# Fitting a nanobody to a DUF5994 family protein

The face of a β-sheet poses a mixed chemical problem. At this site on a DUF5994 family protein from Tsukamurella, leucine, valine and methionine lie among small polar residues and acids. A binder must cover the nonpolar patches without leaving nearby polar groups short of partners. The structures and changes in binding described here are predictions, presumably reasonable but never measured.

Target sequence: MPTPRKSPEALRRLLERPHARPGRAVPGRVLLPRHRTRARMVDGVWWPRSRDLKAELPSVLPALGVRLQTLTLIQFCTADWTTRAAVLNRPESVPIELALMNTEGLISFSGPDVTVVYGLIAPDANLHQAEQLVARLLDVP

Starting nanobody: QVQLVESGGGLVQPGRSLRLSCAASGYTISKYDAAWYRQAPGKQRELVASIFSNGLKDYADSVKGRFTISRDNGKNTVYLQMNSLKPEDTAVYYCNVNNRRYWGQGTQVTVSS

This is the structural model for those sequences.
């Protein structure tokens, strides 16, 4: 029987080991809140493994699919990502337009009728930094 | 049949305030992102402020702390409160709804002494 960690918080385990629940797999390191709060309006928090948005995009698509059938626009801050393209093309999907926003640590994903906004944890953040950001963005009681 | 009508532009002195309005018809703006863009003479159109459908706001660095974007869903209207105006804020301001899909015709803001 494995020894439990010193602080067995559900959020920390999720951030360290995404996809732990079989019935609600979220392939990337993405945490979705159980309910939204009025103090913070992000729809989830994403901890990508690199700053290459094109390479990381497949890992976030399953979480986005909960709210977003067709992805047509991503807005992001250049401080967060190294990707420099106006459009991403994916097989059998419409082109995804890339546009800039100014707020570091946020990324938006838009379809024709809905926009989903995630908070970002920097890929090189340590666990303490990740926990602090999650607490601020997802008012998890 | 979507119409966006900007208003509230004008000529003002530096340090003064203006409030831009963008009234929508034929479209329910509360479900979508809205934004203000501006275009100064000889420059490309630039994003000034966004309000996302979930209520989060984003601002260009040049206007942070001075401008506030807001939305009144009952009036189907998006606002831009512009405080501490500077000459470099002089531009035509455009309302945008649904991520560059729908545009108003623009309203001129001129900041000059």
């Amino acid at each position: 029987m494995p020894t439990p960690r010193k602080s067995p918080e559900a959020l920390r385990r999720l951030l360290e080991r995404p996809h732990a629940r079989p019935g609600r797999a979220v392939p990337g390191r993405v945490l979705l809140p159980r309910h939204r709060t009025r103090a913070r309006m992000v729809d989830g928090v994403w901890w990508p493994r690199s700053r290459d948005l094109k390479a990381e995009l497949p890992s976030v698509l399953p979480a986005l699919g909960v709210r977003l059938q067709t992805l047509t626009l991503i807005q992001f801050c250049t401080a967060d990502w190294t990707t420099r393209a106006a459009v991403l093309n994916r097989p059998e999907s419409v082109p995804i337009e890339l546009a800039l926003m100014n707020t570091e640590g946020l990324i938006s994903f838009s379809g024709p009728d809905v926009t989903v906004v995630y908070g970002l944890i920097a890929p090189d953040a340590n666990l303490h930094q990740a926990e602090q950001l999650v607490a601020r963005l997802l008012d998890v009681p | 049949q979507v119409q966006l009508v900007e208003s509230g532009g004008g000529l003002v002195q530096p340090g003064r305030s203006l409030r831009l309005s963008c009234a929508a018809s034929g479209y329910t703006i509360s479900k979508y992102d809205a934004a203000w863009y501006r275009q100064a003479p000889g420059k490309q159109r630039e994003l000034v402020a966004s309000i996302f459908s979930n209520g989060l706001k984003d601002y260009a660095d040049s206007v942070k702390g001075r401008f506030t974007i807001s939305r009144d869903n009952g009036k189907n209207t998006v606002y831009l409160q512009m405080n501490s105006l500077k000459p470099e804020d002089t531009a035509v301001y455009y309302c945008n709804v649904n991520n560059r899909r729908y545009w108003g015709q623009g309203t001129q803001v001129t900041v000059s002494s």

Numbering runs sequentially along each chain and follows no antibody scheme. The nanobody's binding loops are CDR1, CDR2 and CDR3. Each variant is made from, and compared with, the best design so far.

## Glycine in place of Asp58, histidine in place of Arg100

With these replacements in CDR2 and CDR3, predicted affinity falls. The binder's Asp58 starts against target Met101 and Asn102, hydrogen bonding to the backbone of Asn102 and Thr103 and to the Thr103 side chain. Its Arg100 forms a salt bridge with target Glu97.

Glycine has no side chain, and histidine is shorter than arginine and usually neutral, so either could be costly. The variant cannot be placed reliably on the target.

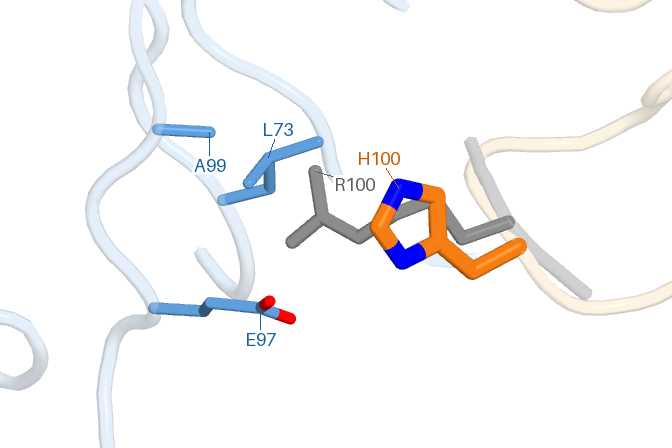
Histidine in place of Arg100, overlaid on the earlier pose near Leu73, Glu97 and Ala99, with the old side chain gray, the new one orange and target residues blue. Throughout, dashed lines are the polar contacts of just the one model drawn; the discussion ignores those that don't recur across predictions.

## Glutamate in place of Asp33

Predicted affinity falls with glutamate at this CDR1 position. Asp33 rests against target Thr115 and hydrogen bonds to it. Glutamate carries the same charge one carbon farther out, perhaps too far for that bond, but its binding geometry is uncertain.

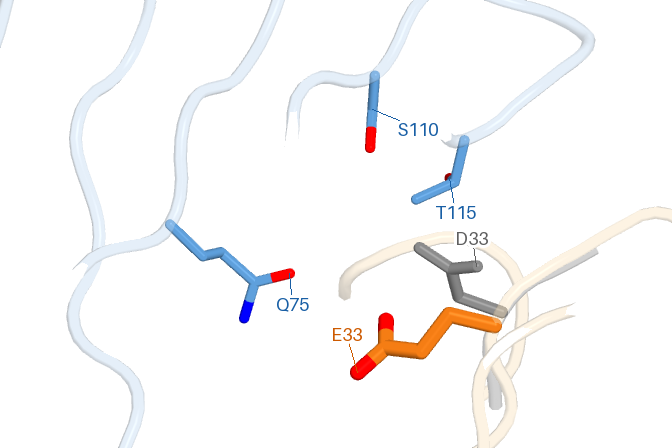
Glutamate in place of Asp33, near target Gln75, Ser110 and Thr115.

## Threonine in place of Asn54, phenylalanine in place of Leu56

This CDR2 pair lowers predicted affinity. Asn54 hydrogen bonds to target Asp43 and the backbone of Met41, while Leu56 nestles against target Met41, Val42 and Val117. Threonine may lack the reach of the amide, or phenylalanine may crowd the nonpolar patch. No dependable pose emerges to suggest which.

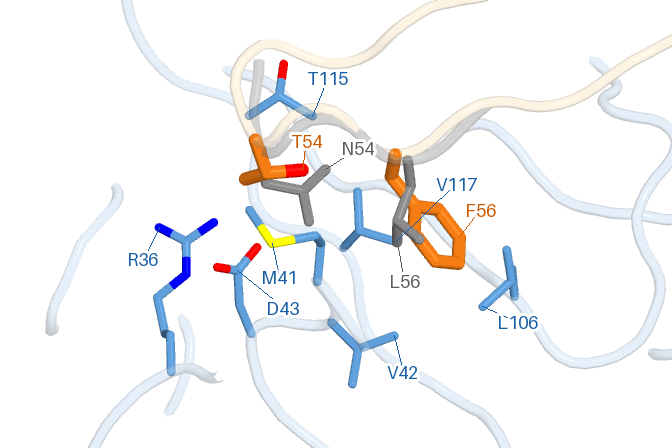
Threonine in place of Asn54 and phenylalanine in place of Leu56, overlaid on the earlier pose near target Met41, Asp43 and Val117.

## Asparagine in place of Asp33, leucine in place of Lys57

Predicted affinity rises, and both replacements are carried forward. In CDR1, Asn33 gives up the aspartate's hydrogen bond to target Thr115 and only brushes Gln75, Ser110 and Thr115. In CDR2, Leu57 grazes target Thr103 as lysine did, and the neighboring Asp58 gains a further hydrogen bond to target Asn102.

A neutral amide may be easier to bury among uncharged polar residues than either acid, although neither replacement is tested alone.

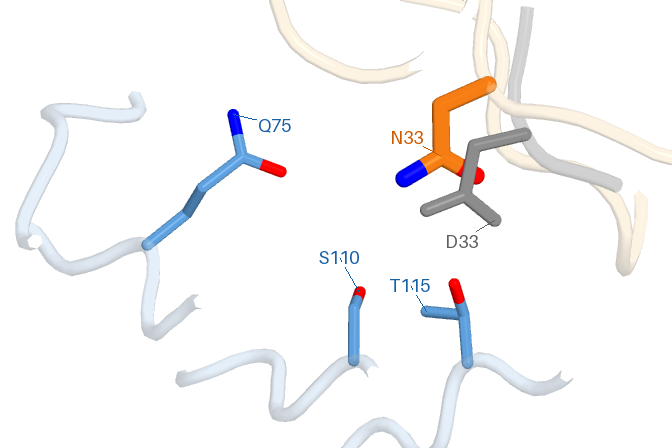
Asparagine in place of Asp33, near target Gln75, Ser110 and Thr115.

## Leucine in place of Ser53

With leucine at this CDR2 position, predicted affinity rises. Serine hardly reaches target Thr115, whereas leucine lies against Asp113 and Val114. The binder's Lys31 also settles against target Asp113, and its Asn33 gains a hydrogen bond to Ser110.

The larger side chain probably covers surface that serine leaves open. Leu53 joins the best design so far.

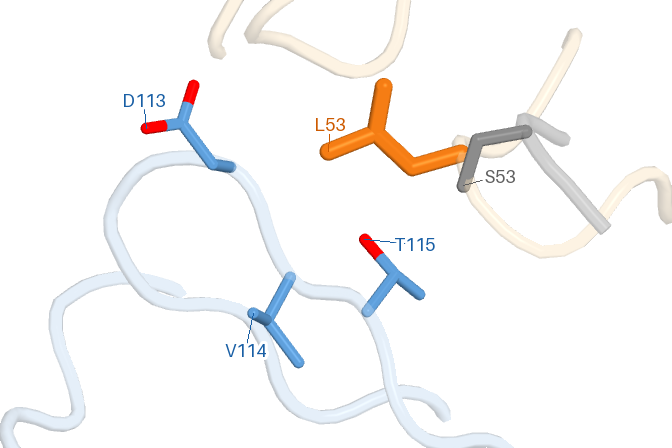
Leucine in place of Ser53, near target Asp113, Val114 and Thr115.

## Histidine in place of Phe52

Histidine here in CDR2 brings a steep fall in predicted affinity. Phe52 sits centrally on the sheet, against target Gln75, Met101, Ser108 and Thr115. A smaller, more polar ring probably fills this space less well, and the variant has no trustworthy pose. Phenylalanine stays.

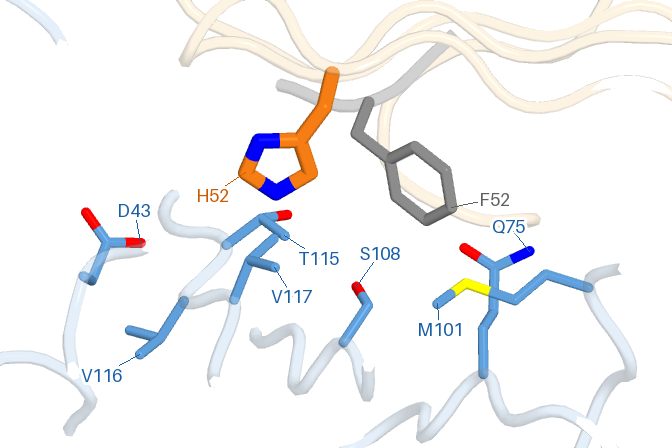
Histidine in place of Phe52, near target Gln75, Met101, Ser108 and Thr115.

## Aspartate in place of Tyr59

Predicted affinity falls sharply with this replacement at the end of CDR2. Tyrosine and aspartate both only skim target Asn102. Elsewhere, the binder's Lys31 and Leu53 lose their hold on target Asp113, while its Asn33 and Leu53 move against Thr115.

The local contacts do not explain so large a fall. Tyrosine may support the nanobody's own structure.

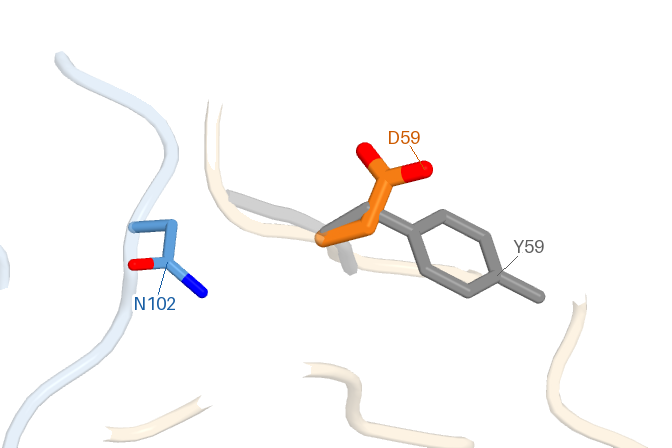
Aspartate in place of Tyr59, near target Asn102.

## Leucine in place of Phe52, glutamine in place of Tyr59

Together these cause a large fall in predicted affinity, and the binding mode becomes uncertain. Leucine is nonpolar but lacks the flat ring that Phe52 lays against target Met101 and its neighbors. Glutamine removes the ring of Tyr59, near target Asn102. Each position has already proved sensitive alone, so either could be responsible.

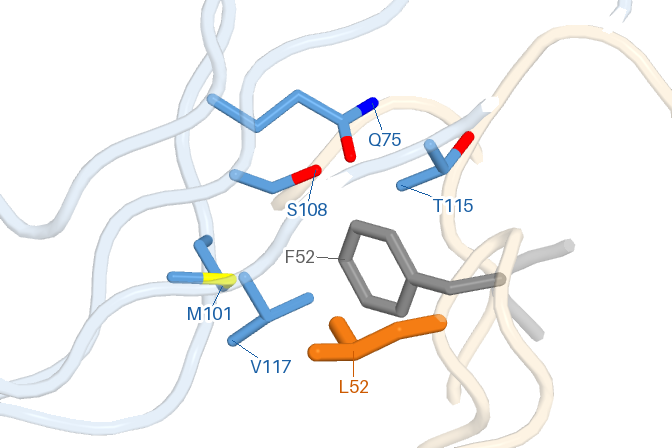
Leucine in place of Phe52, near target Gln75, Met101, Ser108 and Thr115.

## Tryptophan in place of Phe52, proline in place of Asp58

Predicted affinity falls far below that of the best design so far. Tryptophan may be too broad for the place Phe52 occupies on the sheet. Proline cannot make the hydrogen bonds of Asp58 to target Asn102 and Thr103, and it constrains the binder's backbone. With no reliable pose, both explanations remain tentative.

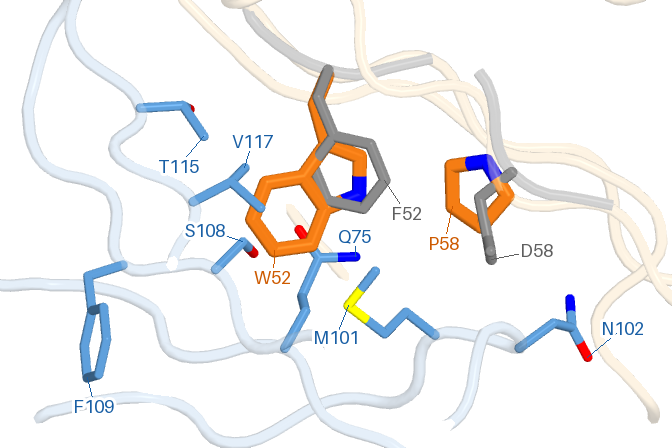
Tryptophan in place of Phe52 and proline in place of Asp58, overlaid on the earlier pose near target Gln75, Met101 and Asn102.

## Tyrosine in place of Asn98, leucine in place of Arg100

This CDR3 pair raises predicted affinity, and both replacements are kept. Asn98 by now has no lasting contact with the target, whereas tyrosine lies against Leu73, Gln75 and Ala99. Arg100 rests on target Glu97, but its replacement makes no consistent contact. The binder's Asn54 also gains contact with target Thr115, while its Leu56 leaves Leu106 and its Asn99 leaves Leu73.

Covering the largely nonpolar patch plausibly outweighs these losses, though the replacements are not tested separately.

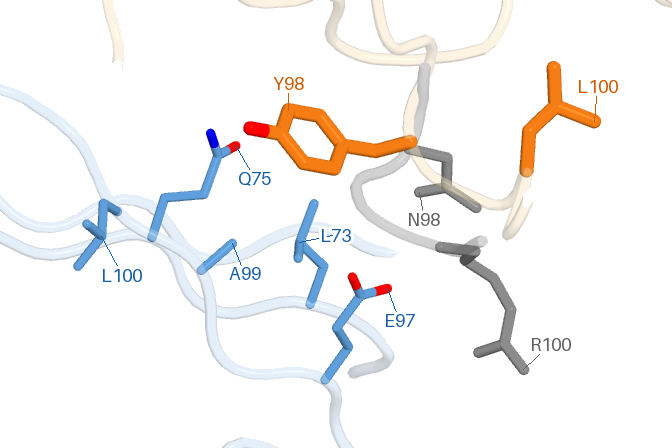
Tyrosine in place of Asn98 and leucine in place of Arg100, near target Leu73, Gln75, Glu97 and Ala99.

## Proline in place of Leu56, leucine in place of Tyr59

The result is a steep fall in predicted affinity, with no well-defined complex. Leu56 covers target Met41 and Val117, and proline may both shorten that reach and distort CDR2. Position 59, on the fringe near target Asn102, again loses its ring, so proline cannot take all the blame with certainty.

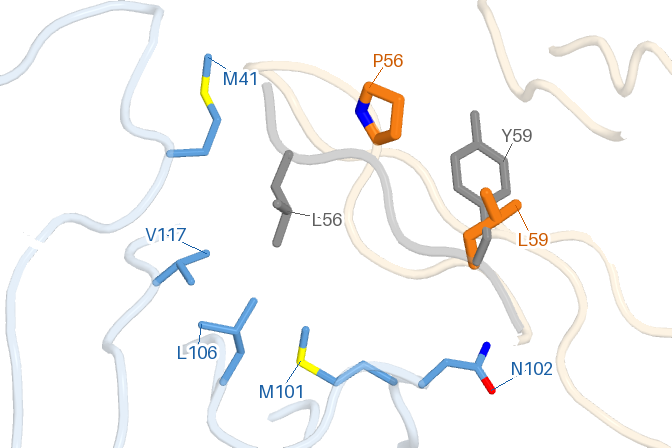
Proline in place of Leu56 and leucine in place of Tyr59, overlaid on the earlier pose near target Met41, Asn102 and Val117.

## Lysine in place of Asp58, tryptophan in place of Tyr98

Predicted affinity falls heavily. The carboxylate of Asp58 is suited to accepting hydrogen bonds from target Asn102 and Thr103, whereas charged lysine can only donate them. Tryptophan also adds bulk where Tyr98 meets target Leu73, Gln75 and Ala99. The pose is too uncertain to show whether that larger ring fits.

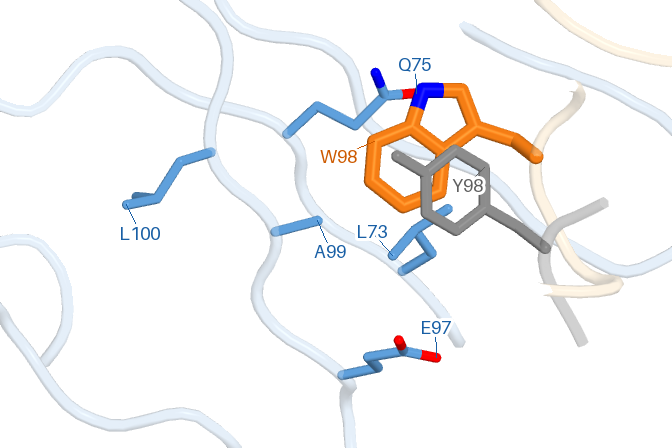
Tryptophan in place of Tyr98, near target Leu73, Gln75 and Ala99.

## Glycine in place of Lys31, proline in place of Tyr98

Predicted affinity holds about level. In CDR1, Lys31 leans on target Asp113, which glycine scarcely reaches. In CDR3, proline keeps tyrosine's contacts with target Leu73 and Gln75 but loses Ala99.

Unless the effects cancel, this suggests that Lys31 contributes little and that position 98 can work without an aromatic ring. Neither replacement is carried forward.

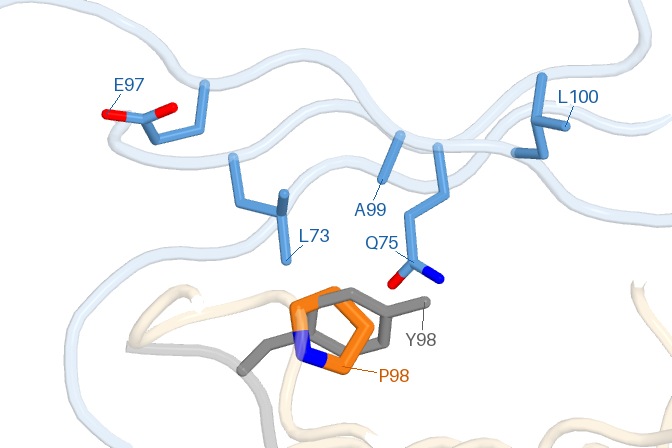
Proline in place of Tyr98, near target Leu73, Gln75 and Ala99.

## Methionine in place of Leu53, arginine in place of Asp58

A large fall in predicted affinity follows, and the binder's position is unresolved. Methionine offers a more flexible version of the nonpolar surface that Leu53 presents to target Asp113 and Val114. Arginine is the more drastic replacement, putting a long cation where target Asn102 and Thr103 bond to a short acid. It is the likelier cause, though not an isolated one.

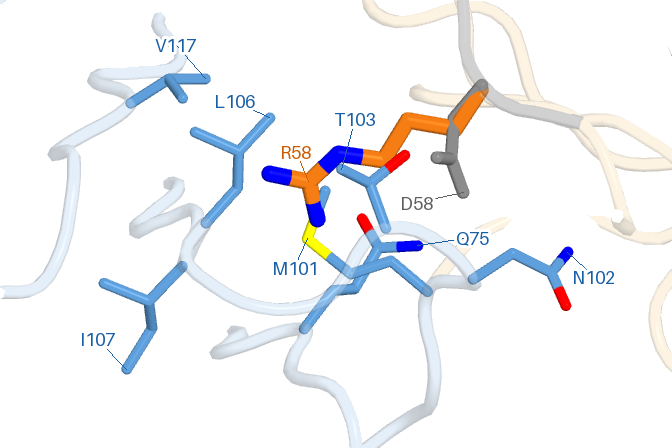
Arginine in place of Asp58, overlaid on the earlier pose near target Met101, Asn102 and Thr103.

## Aspartate in place of Lys31, phenylalanine in place of Leu53

Here predicted affinity falls sharply. Lys31 and Leu53 both touch target Asp113, and Leu53 also meets Val114. An aspartate could be repelled by Asp113, a penalty that glycine would escape, while phenylalanine could crowd the same spot. No convincing pose is available to separate these possibilities.

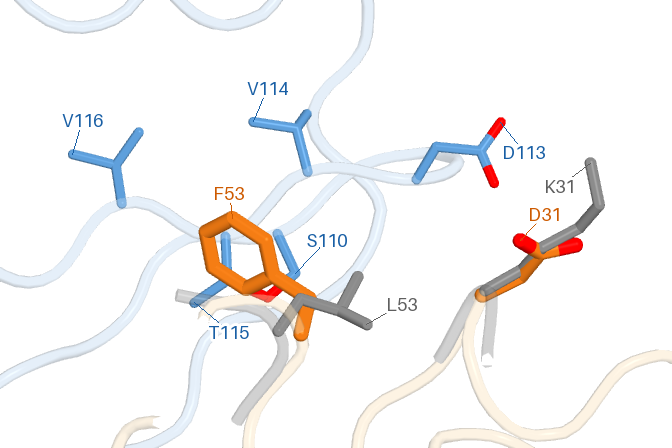
Aspartate in place of Lys31 and phenylalanine in place of Leu53, overlaid on the earlier pose near target Asp113, Val114 and Thr115.

## The resulting design

The best design overall carries Asn33, Leu53, Leu57, Tyr98 and Leu100. Its predicted affinity is far above that of the starting nanobody, and its interface is modelled with confidence.

Final nanobody: QVQLVESGGGLVQPGRSLRLSCAASGYTISKYNAAWYRQAPGKQRELVASIFLNGLLDYADSVKGRFTISRDNGKNTVYLQMNSLKPEDTAVYYCNVYNLRYWGQGTQVTVSS

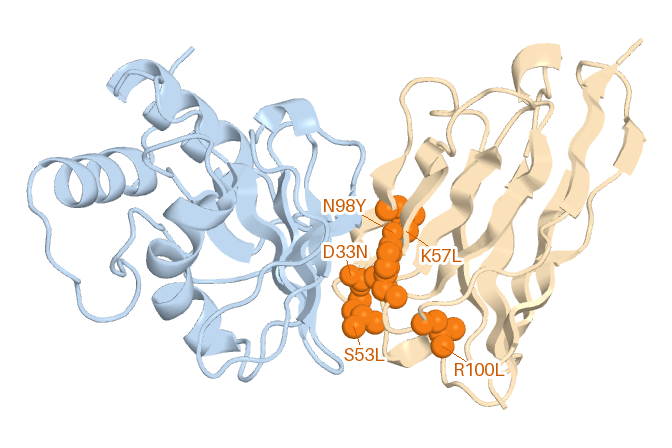
The final complex, with the target pale blue, the binder pale orange and side chains that differ from the start as orange spheres.

## What this target wants from a binder

The predictions favor an interface built around CDR2. The binder's Phe52 supplies a nonpolar ring against target Gln75, Met101, Ser108 and Thr115. Its Asp58 supplies a short acid for Asn102 and Thr103, a stretch also met by framework Leu47. Leucines at binder positions 53 and 56 cover target Asp113 and Val114, and Met41 and Val117, respectively, while Asn54 bonds to the Met41 backbone.

Outside CDR2, they favor a neutral amide at binder position 33, which ends up hydrogen bonding to target Gln75, Ser110 and Thr115. Position 98 appears to suit a side chain that covers target Leu73 and Gln75, such as tyrosine or proline. A salt bridge to target Glu97 seems dispensable.

The predictions argue most directly against histidine at binder position 52, glutamate at 33 and aspartate at 59, where tyrosine appears to matter despite little target contact. Paired replacements add less certain warnings against resizing Phe52 or Leu56, removing or reversing the charge of Asp58, and placing an acid beside target Asp113.